# Swapping side chains on a minibinder for a restriction enzyme domain protein

The target is a type I restriction enzyme R protein N-terminal domain-containing protein from the Terrabacteria group.

Target sequence: MYYADMAVHGKDKHLQLLVEVKNKRSASKIWAAKMRRNMYAHGLLPEAPFFLLALPDKFYLWKDIGLSTDLIEPDYEINPEPFLKPYYPKAYTPNYEISSEGFELIVSAWLHQILTIPSVDLLPPNMDWLVSSGLFDAIHHGHLKLEELV

Starting minibinder, 92 residues: SRRRRDDPFAGAFASGELSVDVDALLEAQKRQRAAFGGDEAGFLRSKEEMLDRLFERLEAIRRSGRVPTEEEKREELERALEEVLRERAAAQ

The two are predicted to dock like this:
């Protein structure tokens, strides 16, 4: 039985974001939509305003989908490589095979960094999607929880 | 001039400035797994706390007006790790 890999509660203590991490490259929007649907159909997921599927070459973000098990394409498709690259080894190449455990650590470390930034003015342009989606305001100064596997 | 406009990091996110190399994070995680044994809940909570302390402290260095060095990042990671491991031992 799985919950999402990570959850972020906002400063108001409400659950705002669920994150699932998959070490899979070149996944399409339709693959991502099926993955999300299968998780909600077969998992024990709480309701959250945002759901993020984090892949090494793509972040897929849904907003305001409740607990729907419909096939719904992501609202946002983001290239995460520019802002995740600093966490990779210096000898990293495009075909570097990071472990699933390592990639989950990178995503969790990046999220912790976002939660600690003192102001939105420090976000670079490659993270403008955090602002335009409303995600930054939802999670800023919040707390990240790592979900237990049963 | 205003002091906030002299902040060298104003208007820019320096994601690489506070990043910690994944190999260092994986090594810290291995040490936590060894210390927690099969206590998965304790391990996960310890990892959360270690990362919280690490990034809060790296941000404090940045807020003081400078970029943490790679050596300081390693030192802060080790400090946060040792603290959570010590707290585990004290709670046993």
């Amino acid at each position: 039985m799985y919950y999402a890999d990570m959850a972020v509660h906002g400063k108001d203590k409400h659950l705002q974001l669920l994150v699932e991490v998959k070490n899979k490259r070149s996944a399409s929007k339709i693959w991502a939509a099926k993955m999300r649907r299968n998780m909600y159909a077969h998992g024990l997921l709480p309701e959250a305003p945002f759901f993020l599927l984090a892949l090494p070459d793509k972040f897929y973000l849904w907003k305001d989908i409740g607990l729907s098990t419909d096939l719904i394409e992501p609202d946002y498709e983001i290239n995460p490589e520019p802002f995740l690259k600093p966490y990779y080894p210096k000898a990293y190449t495009p075909n570097y095979e990071i472990s699933s455990e390592g990639f989950e650590l990178i995503v969790s470390a990046w999220l912790h960094q976002i939660l600690t930034i003192p102001s939105v003015d420090l976000l670079p342009p490659n993270m403008d999607w955090l602002v335009s989606s409303g995600l930054f305001d939802a999670i800023h100064h919040g707390h990240l929880k790592l979900e237990e596997l049963v | 001039s205003r002091r906030r406009r002299d902040d060298p990091f104003a208007g820019a996110f320096a994601s690489g400035e506070l990043s910690v190399d994944v190999d260092a994070l994986l090594e810290a995680q291995k040490r936590q797994r060894a210390a927690f044994g099969g206590d998965e809940a304790g391990f996960l909570r310890s990892k959360e706390e270690m990362l919280d302390r690490l990034f809060e402290r790296l941000e404090a260095i940045r807020r003081s007006g400078r970029v943490p060095t790679e050596e300081e990042k390693r030192e802060e990671l080790e400090r946060a790790l040792e603290e959570v491991l010590r707290e585990r031992a004290a709670a046993q």

The site spans target P86 to P89, a helical face from E101 to T116, the residues just beyond it, and a strand and tail from L144 to E148. The binder meets it with an opening loop and helices 1 and 2.

All structures and binding outcomes here come from computation, and none has been measured. Each mutant is compared with the working design, the best one so far.

## D21M/A41M/F55M

Problem. Binder F55, in helix 2, rests against target A109, H112 and Q113. Binder loop residue D21 grazes target Y87 to K90, and A41 in helix 2 grazes target E148. What do three methionines do?

Solution. The predicted effect is strongly negative, and no reliable pose emerges. Losing the F55 ring is a plausible cause, but the swaps cannot be judged separately.

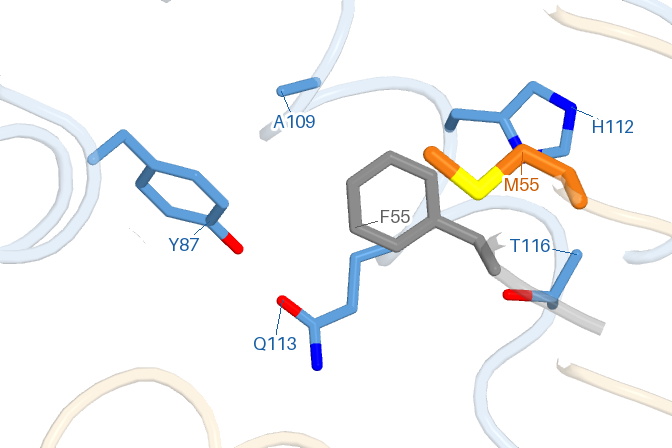
F55M beside target Y87, A109, H112, Q113 and T116, with the old side chain gray, the new one orange and target residues blue. Each close-up shows one of several predicted models, with close polar atoms joined by dashes; the description keeps to bonds found in a majority of the models.

## Q29M

Problem. Binder Q29, in helix 1, lies against target E101 and L105 and hydrogen-bonds to E101. How does methionine compare?

Solution. It has a large negative predicted effect. M29 keeps both neighbors but cannot donate the hydrogen bond. Binder V22 also loses its backbone bond to target Y87, and binder L44 and L51 leave target L146 and H112, although binder E59 gains target T116. The amide may help hold the whole binder in register.

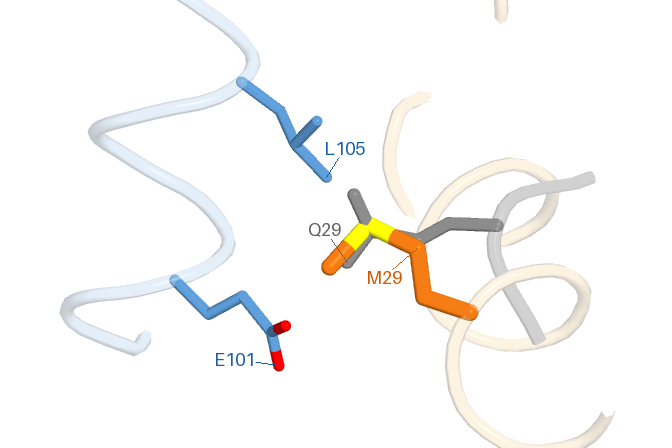
Q29M with target E101 and L105.

## G11W/L26K/Q29R

Problem. Binder G11, in the loop, has no lasting contact. In helix 1, L26 covers target E101, G102 and L105, while binder Q29 bonds to E101. What follows from adding a tryptophan and two positive charges?

Solution. The predicted effect is strongly negative, leaving the binder's placement uncertain. Although target E101 is acidic, lysine may be a poor cover for the nonpolar surface beside it. Either other swap could also be responsible.

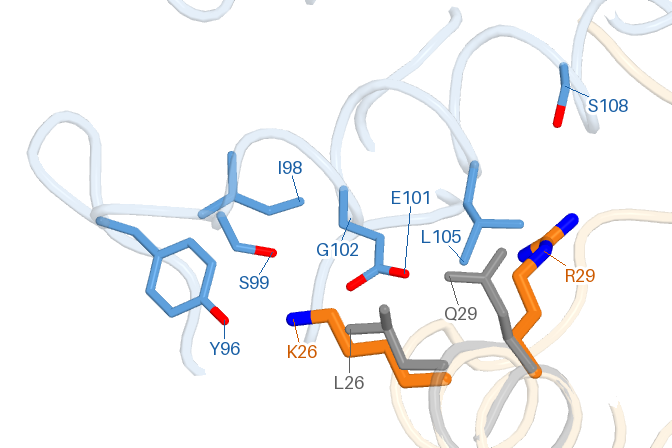
Q29R and L26K, overlaid on the earlier pose, near target I98, E101, G102 and L105.

## K47A

Problem. Binder K47, in helix 2, leans on target L146. What happens when it shrinks to alanine?

Solution. A large negative effect is predicted, with no dependable pose. The hydrocarbon part of lysine probably helps secure the target strand in this design.

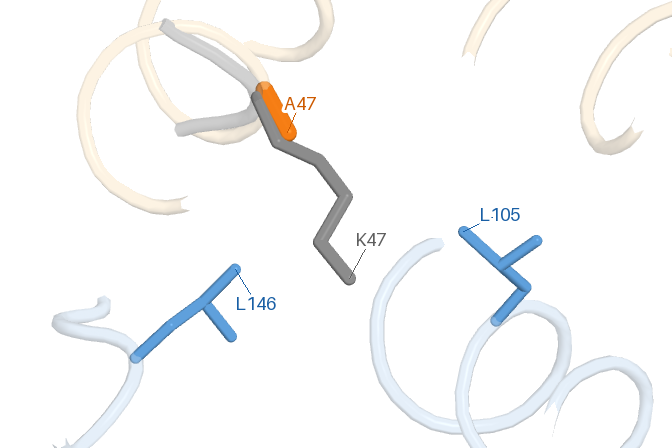
K47A, overlaid on the earlier pose, with target L105 and L146.

## F55Y

Problem. Tyrosine adds a hydroxyl to binder F55, whose ring sits on target A109, H112 and Q113. How does the site respond?

Solution. The predicted effect is strongly negative, and the complex cannot be modelled with confidence. The hydroxyl may crowd the site or be buried without a partner. A preference for a plain aromatic ring would also fit the mutant containing F55M.

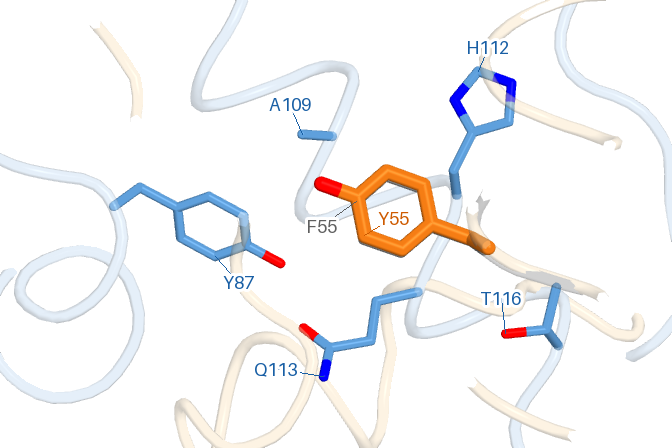
F55Y, overlaid on the earlier pose, among target Y87, A109, H112, Q113 and T116.

## E40R

Problem. Binder E40, in helix 2, makes no consistent target contact. What does reversing its charge do?

Solution. The predicted effect is positive. R40 forms a salt bridge with target E147, while binder F13 loses touch with target M127. Arginine likely suits the acidic tail better than another carboxylate does. This mutant replaces the start as the working design.

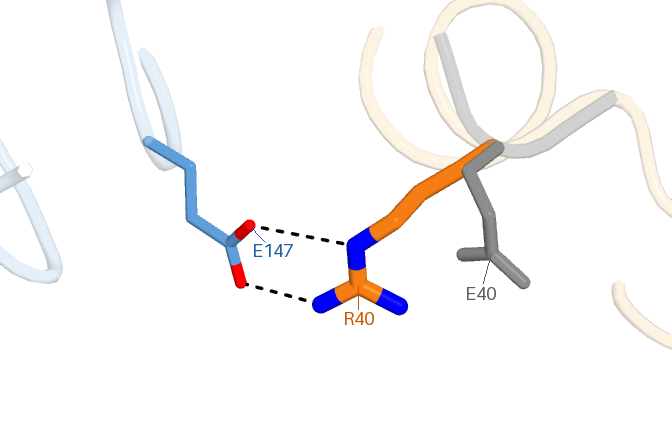
E40R with target E147.

## K47F

Problem. Binder K47 still rests on target L146. How does phenylalanine fare in its place?

Solution. Its predicted effect is strongly negative. F47 contacts target L105 instead of L146, and binder Q29 loses its hydrogen bond to target E101. The rigid ring may disturb the seating of helix 1, which also uses L105.

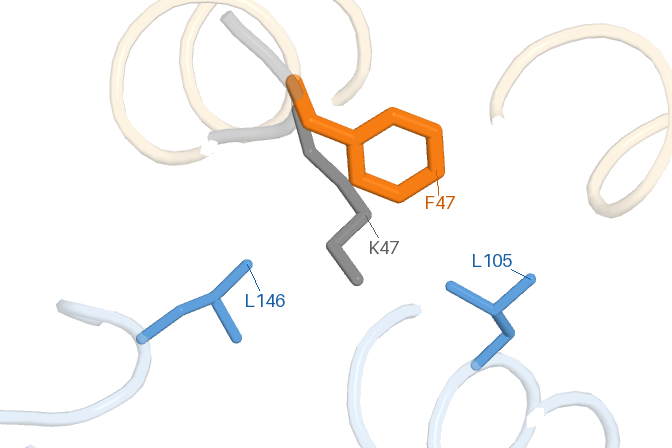
K47F with target L105 and L146.

## K47A with E40R present

Problem. Binder K47, against target L146, is again cut to alanine, now in a binder carrying R40. What is the result?

Solution. The predicted effect is roughly neutral, and the working design keeps K47. A47 only brushes L146, and binder Q29 loses its bond to target E101, while binder S15 and L18 gain contacts with target Q113. Perhaps the R40 salt bridge now secures this end of the target, making lysine dispensable even though a bulky ring remains disruptive. The same swap can behave differently in different backgrounds.

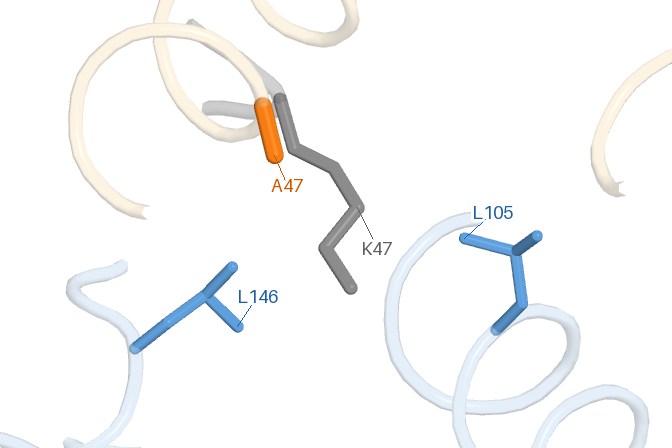
K47A with target L105 and L146.

## E48Q

Problem. Binder E48, in helix 2, lies along target K145 and L146, forming a salt bridge with the first and a hydrogen bond to the backbone of the second. What does its neutral counterpart do?

Solution. The swap has a large negative predicted effect. Q48 keeps the backbone bond and adds a hydrogen bond to target H143, but the salt bridge disappears. Binder L44 and R45 also lose their hold on target L146. Despite new contacts in the binder's loop, the charge appears important for aligning helix 2 with the strand.

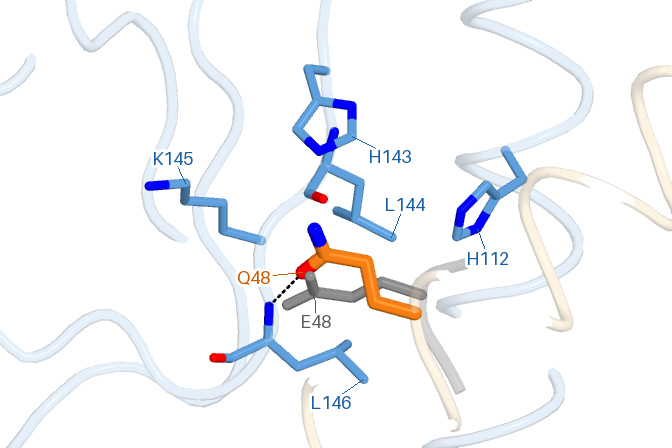
E48Q with target H112, H143, L144, K145 and L146.

## D52R

Problem. Binder D52, in helix 2, hydrogen-bonds to target H112. What happens with arginine here?

Solution. A positive effect is predicted, and D52R joins the working design. R52 only skims H112, while binder R3 gains a contact with target D121. These contacts do not clearly explain the gain, though they suggest the original hydrogen bond is expendable.

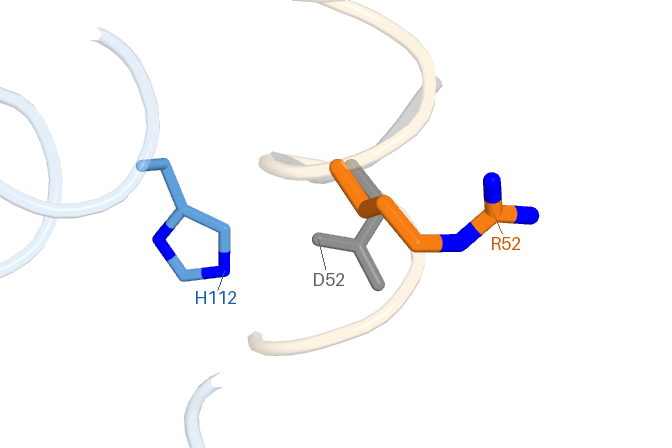
D52R with target H112.

## L26I/E59K/R62L

Problem. Binder L26 covers target E101, G102 and L105. In binder helix 2, E59 meets target P118, and R62 lightly brushes target P118 and L122. How do these swaps play out together?

Solution. Their predicted effect is strongly negative, with no trustworthy pose. Isoleucine branches close to the backbone and may fit poorly against the target helix. Both mutants that alter L26 fare badly, but neither isolates it.

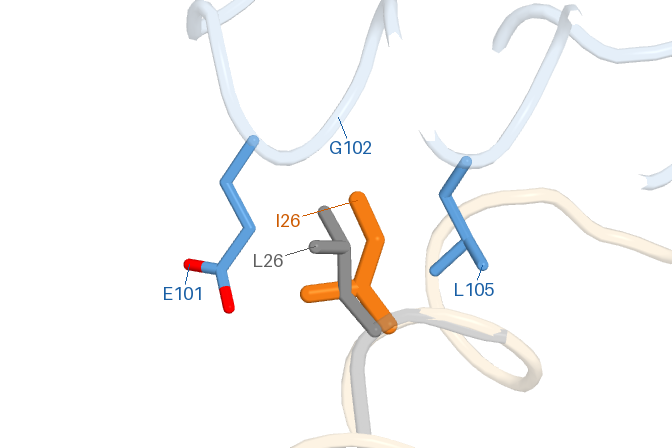
L26I, overlaid on the earlier pose, with target E101, G102 and L105.

## R62F

Problem. Binder R62 is at the edge of contact with target P118 and L122. What does an aromatic ring do beside these nonpolar residues?

Solution. The predicted effect is negative. F62 finds no stable target contact, so the swap probably leaves a hydrophobic group exposed for no return.

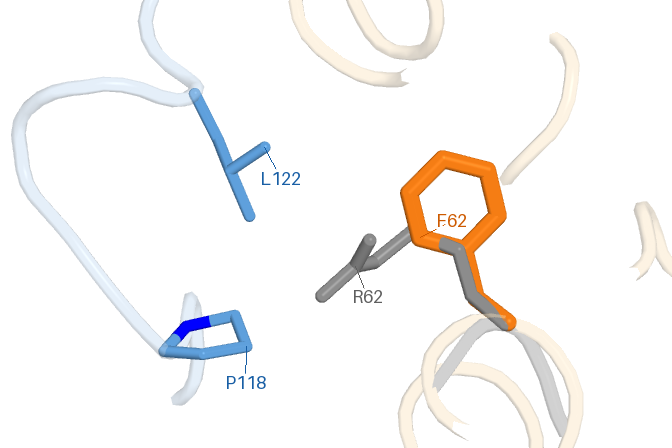
R62F with target P118 and L122.

## R3K/F9Y/S19M

Problem. In the binder's loop, R3 touches target D121 and F9 has no regular partner. Binder S19 nestles against target P86 and Y87, hydrogen-bonding to the P86 backbone. What comes of changing all three?

Solution. The predicted effect is large and negative, and no pose is convincing. Methionine cannot reproduce serine's side-chain hydrogen bond, which makes S19M a suspect, though an unproven one.

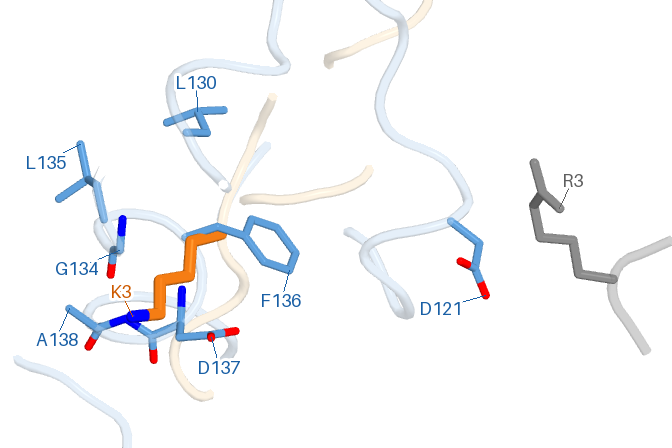
R3K, overlaid on the earlier pose, with target D121, L130 and G134 to A138.

## F13Y/A41R/R88H

Problem. Binder loop residue F13 lies against target Q113, I114, I117, P124 and M127. Binder A41 in helix 2 and R88 in helix 3 have no persistent contacts. How does this combination fare?

Solution. Its predicted effect is positive, so all three swaps enter the working design. Y13 settles on target I117 and L122, R41 grazes target E148, and H88 has no steady partner. Binder R3 loses target D121. The repositioned ring or the extra positive charge near the acidic tail may help, but no single swap can be credited.

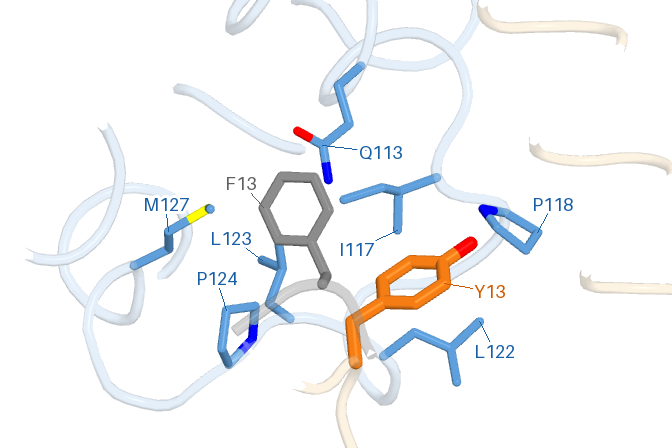
F13Y with target Q113, I117, L122, P124 and M127.

## E56D

Problem. Binder E56, in helix 2, just reaches target T116. What does shortening it by one carbon do?

Solution. The predicted effect is about neutral, and the working design retains E56. D56 makes similarly faint contact with T116, while binder L51 loses target S108. Side-chain length seems to matter little for this peripheral acid.

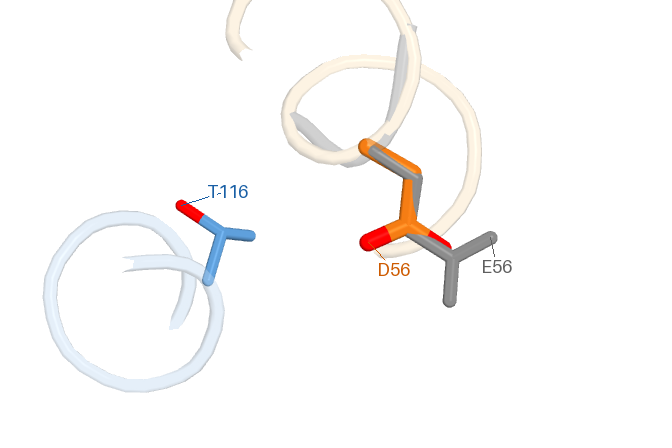
E56D with target T116.

## What this target wants from a binder

The best design overall carries F13Y/E40R/A41R/D52R/R88H. It is predicted to be far better than the start, with a confidently modelled interface.

Final sequence: SRRRRDDPFAGAYASGELSVDVDALLEAQKRQRAAFGGDRRGFLRSKEEMLRRLFERLEAIRRSGRVPTEEEKREELERALEEVLREHAAAQ

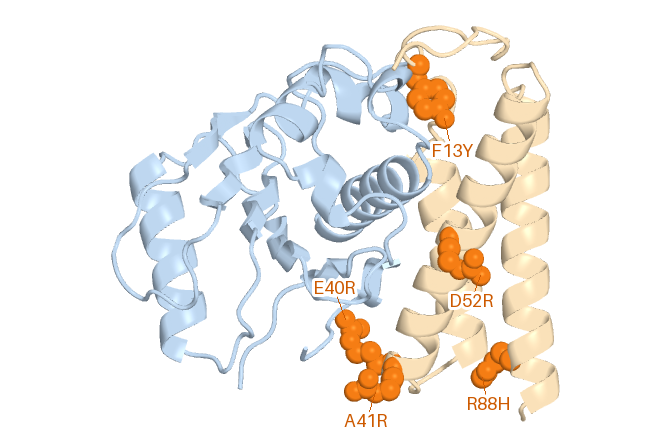
The final complex, with the target pale blue, the binder pale orange and side chains that differ from the start as orange spheres.

Along the target helix, the predictions favor a nonpolar face, supplied by binder V22, L25, L26, L51 and F55, with phenylalanine preferred over tyrosine at 55. Beside it, they favor a hydrogen-bonding glutamine at binder position 29 for target E101, which also pairs with binder R33. In the binder's loop, S19 bonds to the backbone of target P86 and Y13 covers target I117 and L122, though neither position is tested alone.

At the target's strand and tail, the predictions favor complementary charges: an acid at binder position 48 for target K145, and arginine at 40 for target E147. Binder R45 pairs with target E148, while binder L44 and K47 cover target L146.

The predictions argue against neutralizing binder E48, removing the Q29 amide, or placing phenylalanine at binder positions 47 or 62. Trimming K47 is tolerated only in the design carrying R40, and changes to binder L26 or S19 call for caution.